# Mutations in a nanobody directed at type II secretion system protein H

The target was type II secretion system protein H.

Target sequence: MVTISIAAILLTVGAPSLNSLYQNTRADSGIKQIHQALYFARSHAISLGQNITVCPKNGSQCNNGKNNWKNGMIVFIDSDRNDVPDTPQSILIHVSAFHDKDIVQFNRAISIKFQPDGTTFGAAGTLTYCPDEADNESSKAVIINFAGRIRYSQDAVITCSTN

Starting nanobody (VHH), numbered sequentially along the chain: QVQLQESGGGLVQAGGSLRLSCAASGTTFSFSAMGWYRQAPGKERELVAGITDDGITDYADSVKSRFTISRDNAKNTVYLQMNSLKPEDTAVYYCAAGAGRRSYADYWGQGTQVTVSS

Structure prediction before any mutation:
Amino acid sequence: MVTISIAAILLTVGAPSLNSLYQNTRADSGIKQIHQALYFARSHAISLGQNITVCPKNGSQCNNGKNNWKNGMIVFIDSDRNDVPDTPQSILIHVSAFHDKDIVQFNRAISIKFQPDGTTFGAAGTLTYCPDEADNESSKAVIINFAGRIRYSQDAVITCSTN
Amino acid sequence: QVQLQESGGGLVQAGGSLRLSCAASGTTFSFSAMGWYRQAPGKERELVAGITDDGITDYADSVKSRFTISRDNAKNTVYLQMNSLKPEDTAVYYCAAGAGRRSYADYWGQGTQVTVSS
């Protein structure tokens, strides 16, 4: 007689579903935070008439490696466009580090700068959030164009680079 | 010092074509992005087209499908092929280049006039 408890069945079926749910929740939350930070930066570049920089952070400084975005980011007034906050008060937002197993990547090794007209000349590209591994099905991305428009990717397959 | 030199502007009939070129001199480094802005009389300068050093392109909605941007990284030169020109494309066209990895000062050309007659 095979006795399989309903609780044992629910636990074995439910555990993979919960992992996928957590991955999707982290990616959705992470990409929304990225989108909000970029949108804030663009809006303030326009309203303040200032150059605003968004970069992956190391403390209160930029660390512009493609894969360094997992460590969080800063948004700051950067009037001379040198990637250095002039004072600590120039920093408008600190975004905390993302989950330590996640990949958060910009496909350019540069900061993202918004000009007073809202454009981001030179920083067009894609920011991608990949929970746990580069080819995770829950991966999400935002795309930034030269005009400064920030949109969620609608691509059927979203992956991070492994190089 | 870095200089951007535009060429290829002029007078053209509606429906015609022009090819703008912009060559950079005075530098040994390549730009992270190059592109074209335009400014019509009484209007604000607007982005027309841009291209990154790895080939990502973007266009203003008003010129999409009619204009094509390209670049030759070896020559530090950007091109704008303008087809099916309309009178509203009449403007001074400016070349722009961003230093990219250095994340400082943009460079601008002097501008070239494009006039599209009806």
């Amino acid at each position: 007689m095979v006795t399989i408890s309903i609780a044992a069945i629910l636990l074995t079926v439910g555990a993979p579903s919960l992992n996928s749910l957590y991955q999707n929740t982290r990616a959705d939350s992470g990409i929304k935070q990225i989108h909000q930070a970029l949108y804030f930066a663009r809006s303030h570049a326009i309203s303040l008439g200032q150059n605003i920089t968004v970069c992956p952070k190391n403390g209160s400084q930029c660390n512009n490696g493609k894969n360094n975005w997992k460590n969080g980011m800063i948004v700051f007034i950067d009037s001379d466009r040198n990637d250095v906050p002039d004072t600590p008060q120039s920093i408008l937002i600190h975004v905390s580090a993302f989950h330590d197993k996640d990949i958060v990547q910009f496909n350019r090794a540069i900061s993202i700068k918004f000009q007073p007209d809202g454009t981001t000349f030179g920083a067009a590209g894609t920011l991608t959030y990949c929970p746990d591994e580069a080819d995770n099905e829950s991966s999400k991305a935002v795309i930034i164009n030269f005009a400064g428009r920030i949109r969620y990717s609608q691509d059927a397959v979203i992956t991070c680079s492994t190089n | 010092q870095v200089q951007l030199q535009e060429s290829g502007g002029g007078l053209v009939q509606a429906g015609g074509s022009l090819r703008l070129s912009c060559a950079a001199s005075g530098t040994t480094f390549s730009f992270s992005a190059m592109g074209w802005y335009r400014q019509a009389p009484g209007k604000e300068r607007e982005l027309v087209a841009g291209i990154t050093d790895d080939g990502i392109t973007d266009y203003a909605d008003s010129v999409k499908s009619r204009f094509t941007i390209s670049r030759d990284n070896a020559k530090n030169t950007v091109y704008l092929q303008m087809n099916s020109l309309k009178p509203e494309d009449t403007a001074v066209y400016y070349c722009a280049a961003g230093a990219g990895r250095r994340s400082y000062a943009d460079y601008w050309g002097q501008g070239t006039q494009v006039t599209v007659s009806s």

All structures and effects on binding were computed predictions rather than measurements.

## T52Y

The T52Y variant was a predicted regression from the starting design, which remained the baseline. Binder Thr52, in CDR2, had packed against target Arg108 and Phe146. With tyrosine, the nanobody could not be placed reliably, suggesting that the ring was too large for this space.

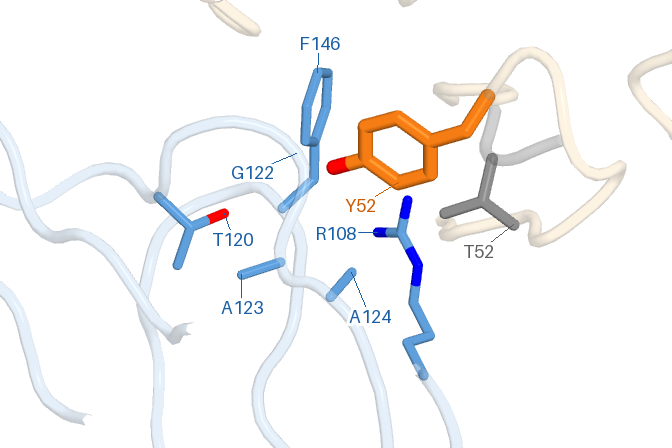
T52Y near target Arg108 and Phe146, with the old side chain in gray, the new one in orange and target residues in blue. Throughout, dashed lines are the polar contacts of just the one model drawn; the discussion ignores those that don't recur across predictions.

## G35S

According to the model, G35S decreased binding. Binder Gly35, in CDR1, had only grazed target Phe121, and the serine variant had no dependable binding geometry. A short polar side chain may have been a poor partner for the aromatic ring.

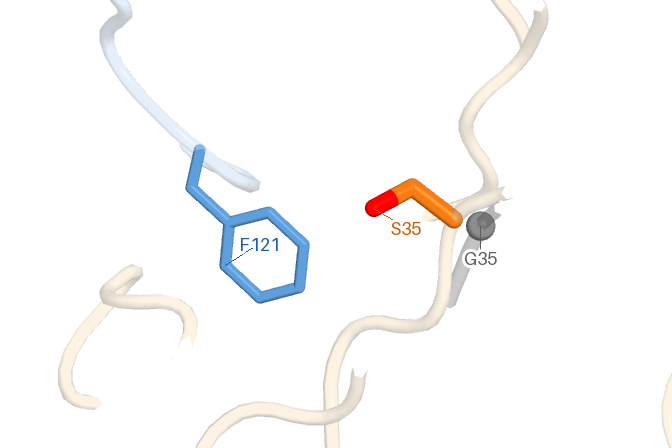
G35S beside target Phe121.

## D58H

When D58H was introduced, predicted binding weakened. Binder Asp58, in CDR2, had rested against target Asn145 and Phe146, hydrogen bonding to the former and to the backbone of the latter. Histidine left the complex uncertain, possibly because its ring could not reproduce the carboxylate's hydrogen bonds.

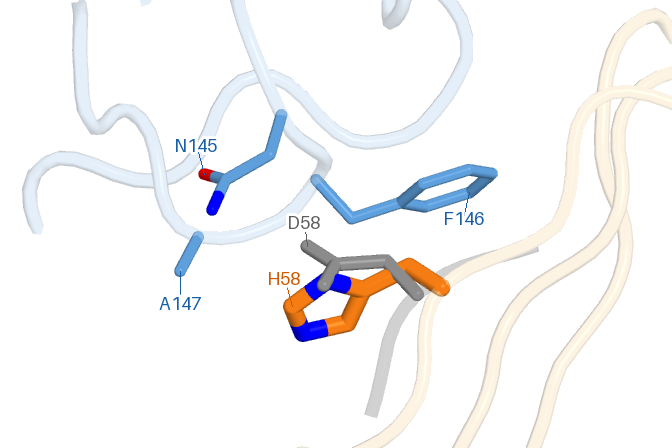
D58H with target Asn145, Phe146 and Ala147.

## S103F

S103F helped predicted binding and entered the baseline. Binder Ser103, in CDR3, had made no persistent contact, whereas phenylalanine lay against target Ile110, Gly122 and Ala123, a largely nonpolar patch that plausibly suited an aromatic ring.

The nanobody also shifted. Its Tyr104 met target Asn51 and Arg81, and its Arg102 approached the like charge of Arg81. Target Arg108 lost a salt bridge to binder Asp53 and a hydrogen bond to the backbone of binder Ser32, while binder Ala33 left target Phe146.

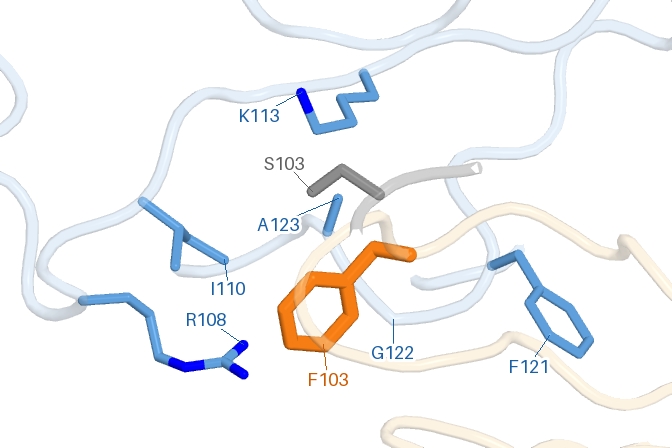
S103F near target Ile110, Gly122 and Ala123, with the old binder superimposed on the new pose.

## D58E

With D58E, modelled binding deteriorated sharply, and aspartate was retained. In the baseline, binder Asp58 contacted target Asn145 and Phe146 and still hydrogen bonded to the Phe146 backbone. Glutamate gave no reliable complex despite keeping the charge, suggesting that the reach of the carboxylate mattered.

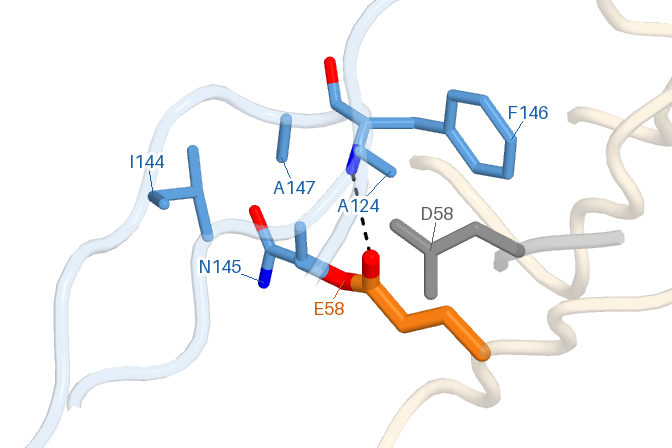
D58E with target Asn145, Phe146 and Ala147.

## I56D, F103Y and A105G

Together, I56D, F103Y and A105G produced a large predicted regression and were discarded. Binder Ile56, in CDR2, had contacted target Arg108, and binder Phe103 had covered the target's Ile110 patch. Binder Ala105, in CDR3, had touched target Phe121 and made a backbone hydrogen bond to target Gln115. The variant's orientation was unresolved. Lost nonpolar packing or a more flexible CDR3 could have contributed, but no single mutation could be blamed.

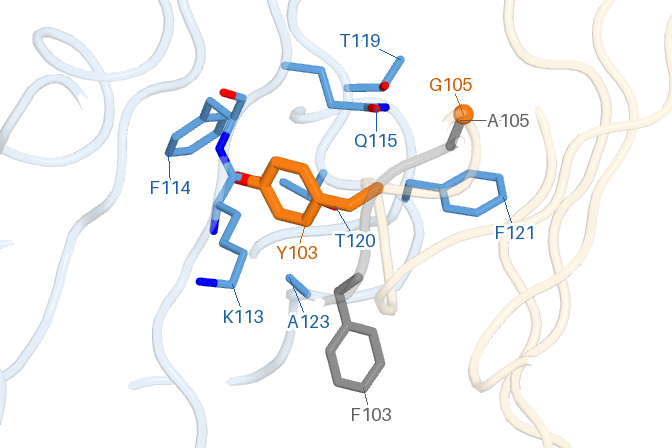
F103Y and A105G near target Gln115, Phe121 and Ala123, with the variant superimposed on the earlier pose.

## F29R

The model indicated that F29R left binding essentially unaffected, and the mutation was not adopted. Neither side chain at this CDR1 position engaged the target consistently. Binder Tyr104 lost contact with target Asn51 and Lys113, at no evident cost.

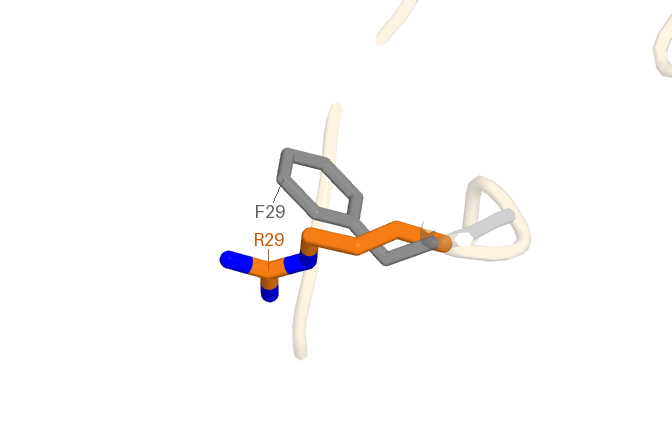
F29R, with no target residue close enough to be drawn.

## G98K

Introducing G98K weakened computed binding, so glycine stayed. Binder Gly98, in CDR3, had made only marginal contact with target Phe121. Lysine yielded no well-defined complex, perhaps because the loop needed glycine's small size or backbone freedom.

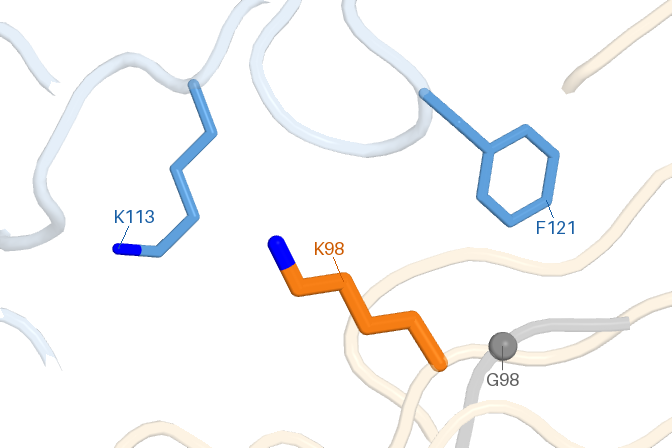
G98K with target Lys113 and Phe121.

## A99L

A99L helped modelled binding and was carried forward. Neither alanine nor leucine at this CDR3 position made a lasting contact with the target, so the contacts did not explain the gain.

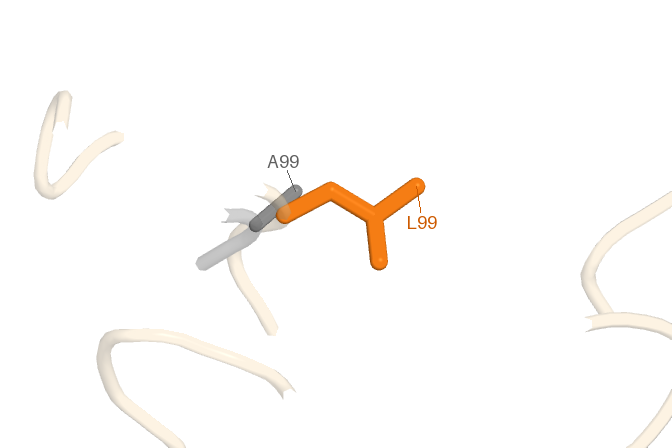
A99L, with no target residue near enough to be shown.

## T52F

With T52F, predicted binding fell far below the baseline. Binder Thr52 had lain against target Phe146, but the phenylalanine variant could not be positioned with confidence. As with tyrosine, the likely difficulty was aromatic bulk, since omitting the hydroxyl offered no rescue.

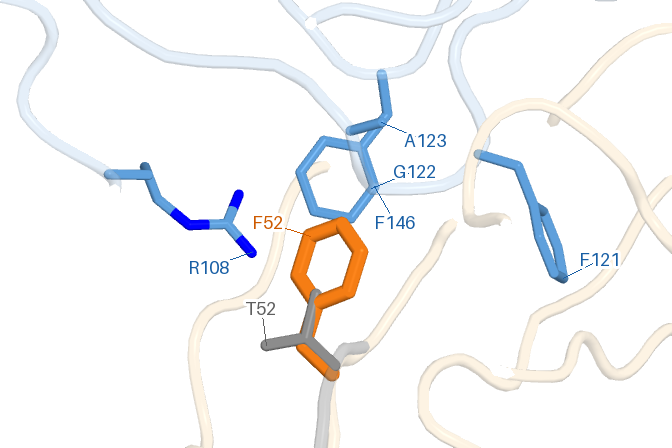
T52F near target Arg108, Gly122 and Phe146, with the variant overlaid on the earlier pose.

## G98L

G98L was a large predicted setback. The glancing contact between binder Gly98 and target Phe121 gave way to an uncertain arrangement of the two proteins. Both a charged and a nonpolar replacement had now fared poorly, pointing to a constraint on space or backbone shape.

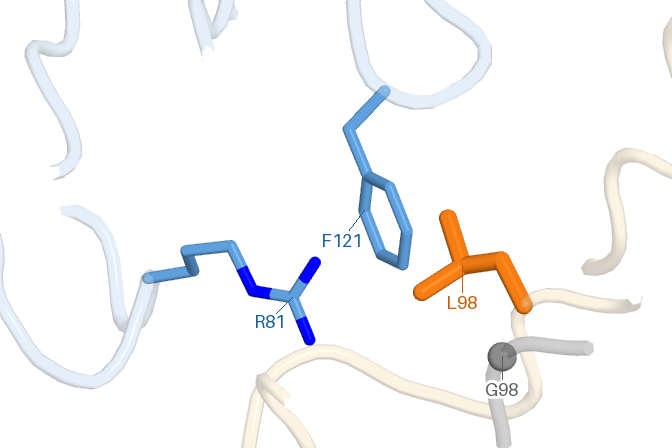
G98L with target Arg81 and Phe121.

## G35Q

According to the model, G35Q increased binding, and it joined the baseline. Binder Gln35 packed against target Phe121, which glycine had scarcely reached. Elsewhere, binder Asp54 gained a salt bridge to target Arg108, while the binder's framework Tyr37 lost its hydrogen bond to target Thr119 and its contact with Phe121. Unlike serine, glutamine may have been long enough to lay its methylene groups and flat amide against the ring.

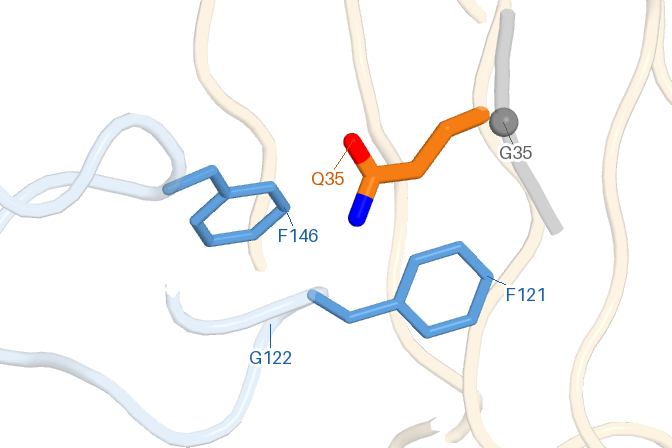
G35Q with target Phe121, Gly122 and Phe146.

## A33G

When A33G was introduced, predicted binding weakened greatly, and alanine was kept. Binder Ala33, in CDR1, had rested on target Phe121, and without its methyl group no convincing complex emerged. The mutation may have removed a close nonpolar contact, loosened the backbone, or both.

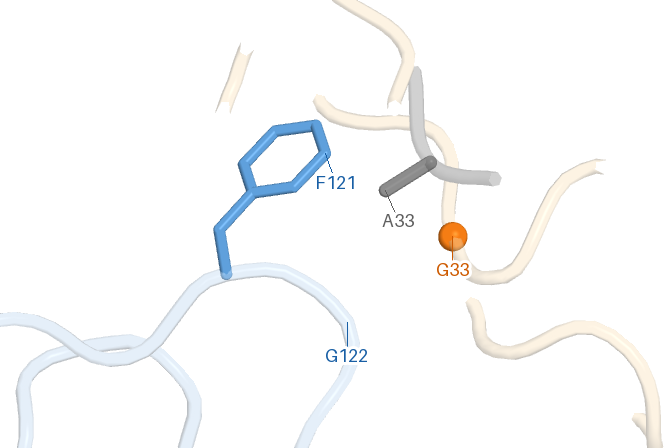
A33G beside target Phe121 and Gly122.

## T52Y in the updated baseline

In this background, T52Y severely hurt predicted binding. Binder Thr52 now sat against target Arg108, Gly122 and Phe146, and tyrosine again left the binding mode undefined. This was consistent with a confined site that the intervening mutations had not opened.

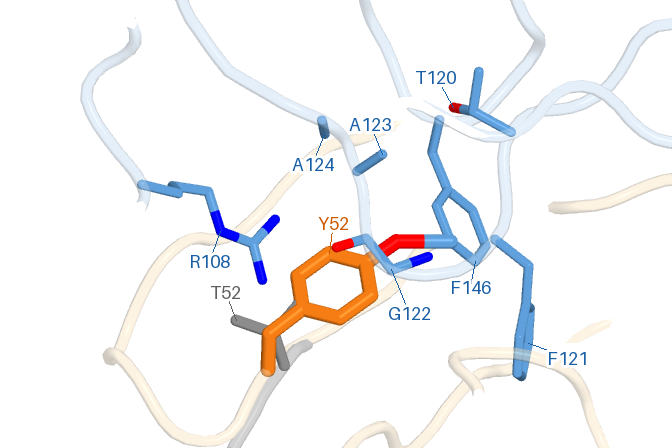
T52Y with target Arg108, Phe121, Gly122 and Phe146.

## F29R, S32D and F103Y

With F29R, S32D and F103Y, modelled binding improved, and all three were retained. The binder's CDR1 positions 29 and 32 had no stable target contact before or after. Binder Tyr103 preserved the backbone hydrogen bond to target Arg81 and the packing against target Ile110, Gly122 and Ala123. It lost contact with target Lys113 but added a hydrogen bond to target Arg108.

The new hydroxyl offered a plausible explanation, although no variant isolated it. Its presence here also suggested that tyrosine alone had not caused the earlier triple variant's decline, though the backgrounds differed.

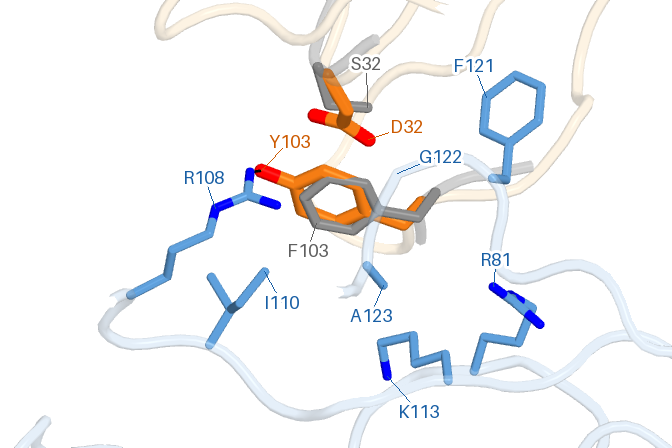
F103Y and S32D, with target Arg81, Arg108, Ile110 and Ala123.

## I56L and T57K

The pair I56L and T57K, both in CDR2, gave a predicted improvement on the baseline and was kept. Binder Leu56 contacted target Arg108 and Phe146, as isoleucine had, and binder Lys57, like threonine, only brushed Phe146. Leucine's different branching may have fitted better, but the unchanged contacts did not explain the gain or assign it to either mutation.

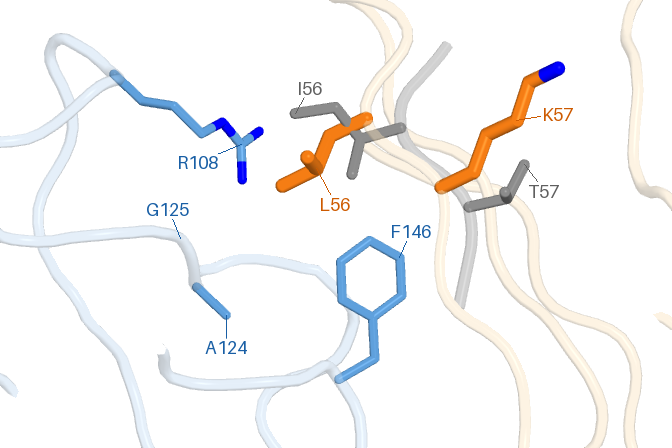
I56L and T57K near target Arg108 and Phe146.

## The resulting design

The best design carried F29R, S32D, G35Q, I56L, T57K, A99L and S103Y. It was predicted to bind far better than the starting nanobody, with a confidently modelled interface.

Final sequence: QVQLQESGGGLVQAGGSLRLSCAASGTTRSFDAMQWYRQAPGKERELVAGITDDGLKDYADSVKSRFTISRDNAKNTVYLQMNSLKPEDTAVYYCAAGLGRRYYADYWGQGTQVTVSS

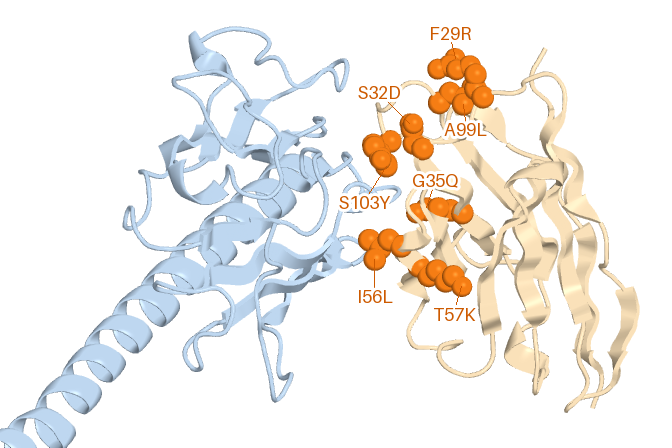
The final complex, with the target in pale blue, the binder in pale orange and side chains differing from the start as orange spheres.

The predictions favored close packing around two target aromatics. Phe121 was met by binder Ala33, Ala96, Ala105 and the longer Gln35. Phe146 was met by binder Leu47, Thr52 and Leu56, with binder Asp58 hydrogen bonding to its backbone. An aromatic residue at binder position 103 was favored over serine for covering target Ile110, Gly122 and Ala123.

Three target arginines supplied polar contacts. Arg108 formed a salt bridge with binder Asp54 and a hydrogen bond with binder Tyr103, Arg149 paired with binder Asp61, and Arg81 bonded to the backbone of binder Arg102 and Tyr103.

In the binder, the predictions disfavored aromatic rings at 52, histidine or glutamate at 58, serine at 35, glycine at 33, and lysine or leucine at 98. They favored keeping the compact Ala33, Thr52, Asp58 and Gly98, while extending contact through glutamine at 35 and an aromatic ring at 103.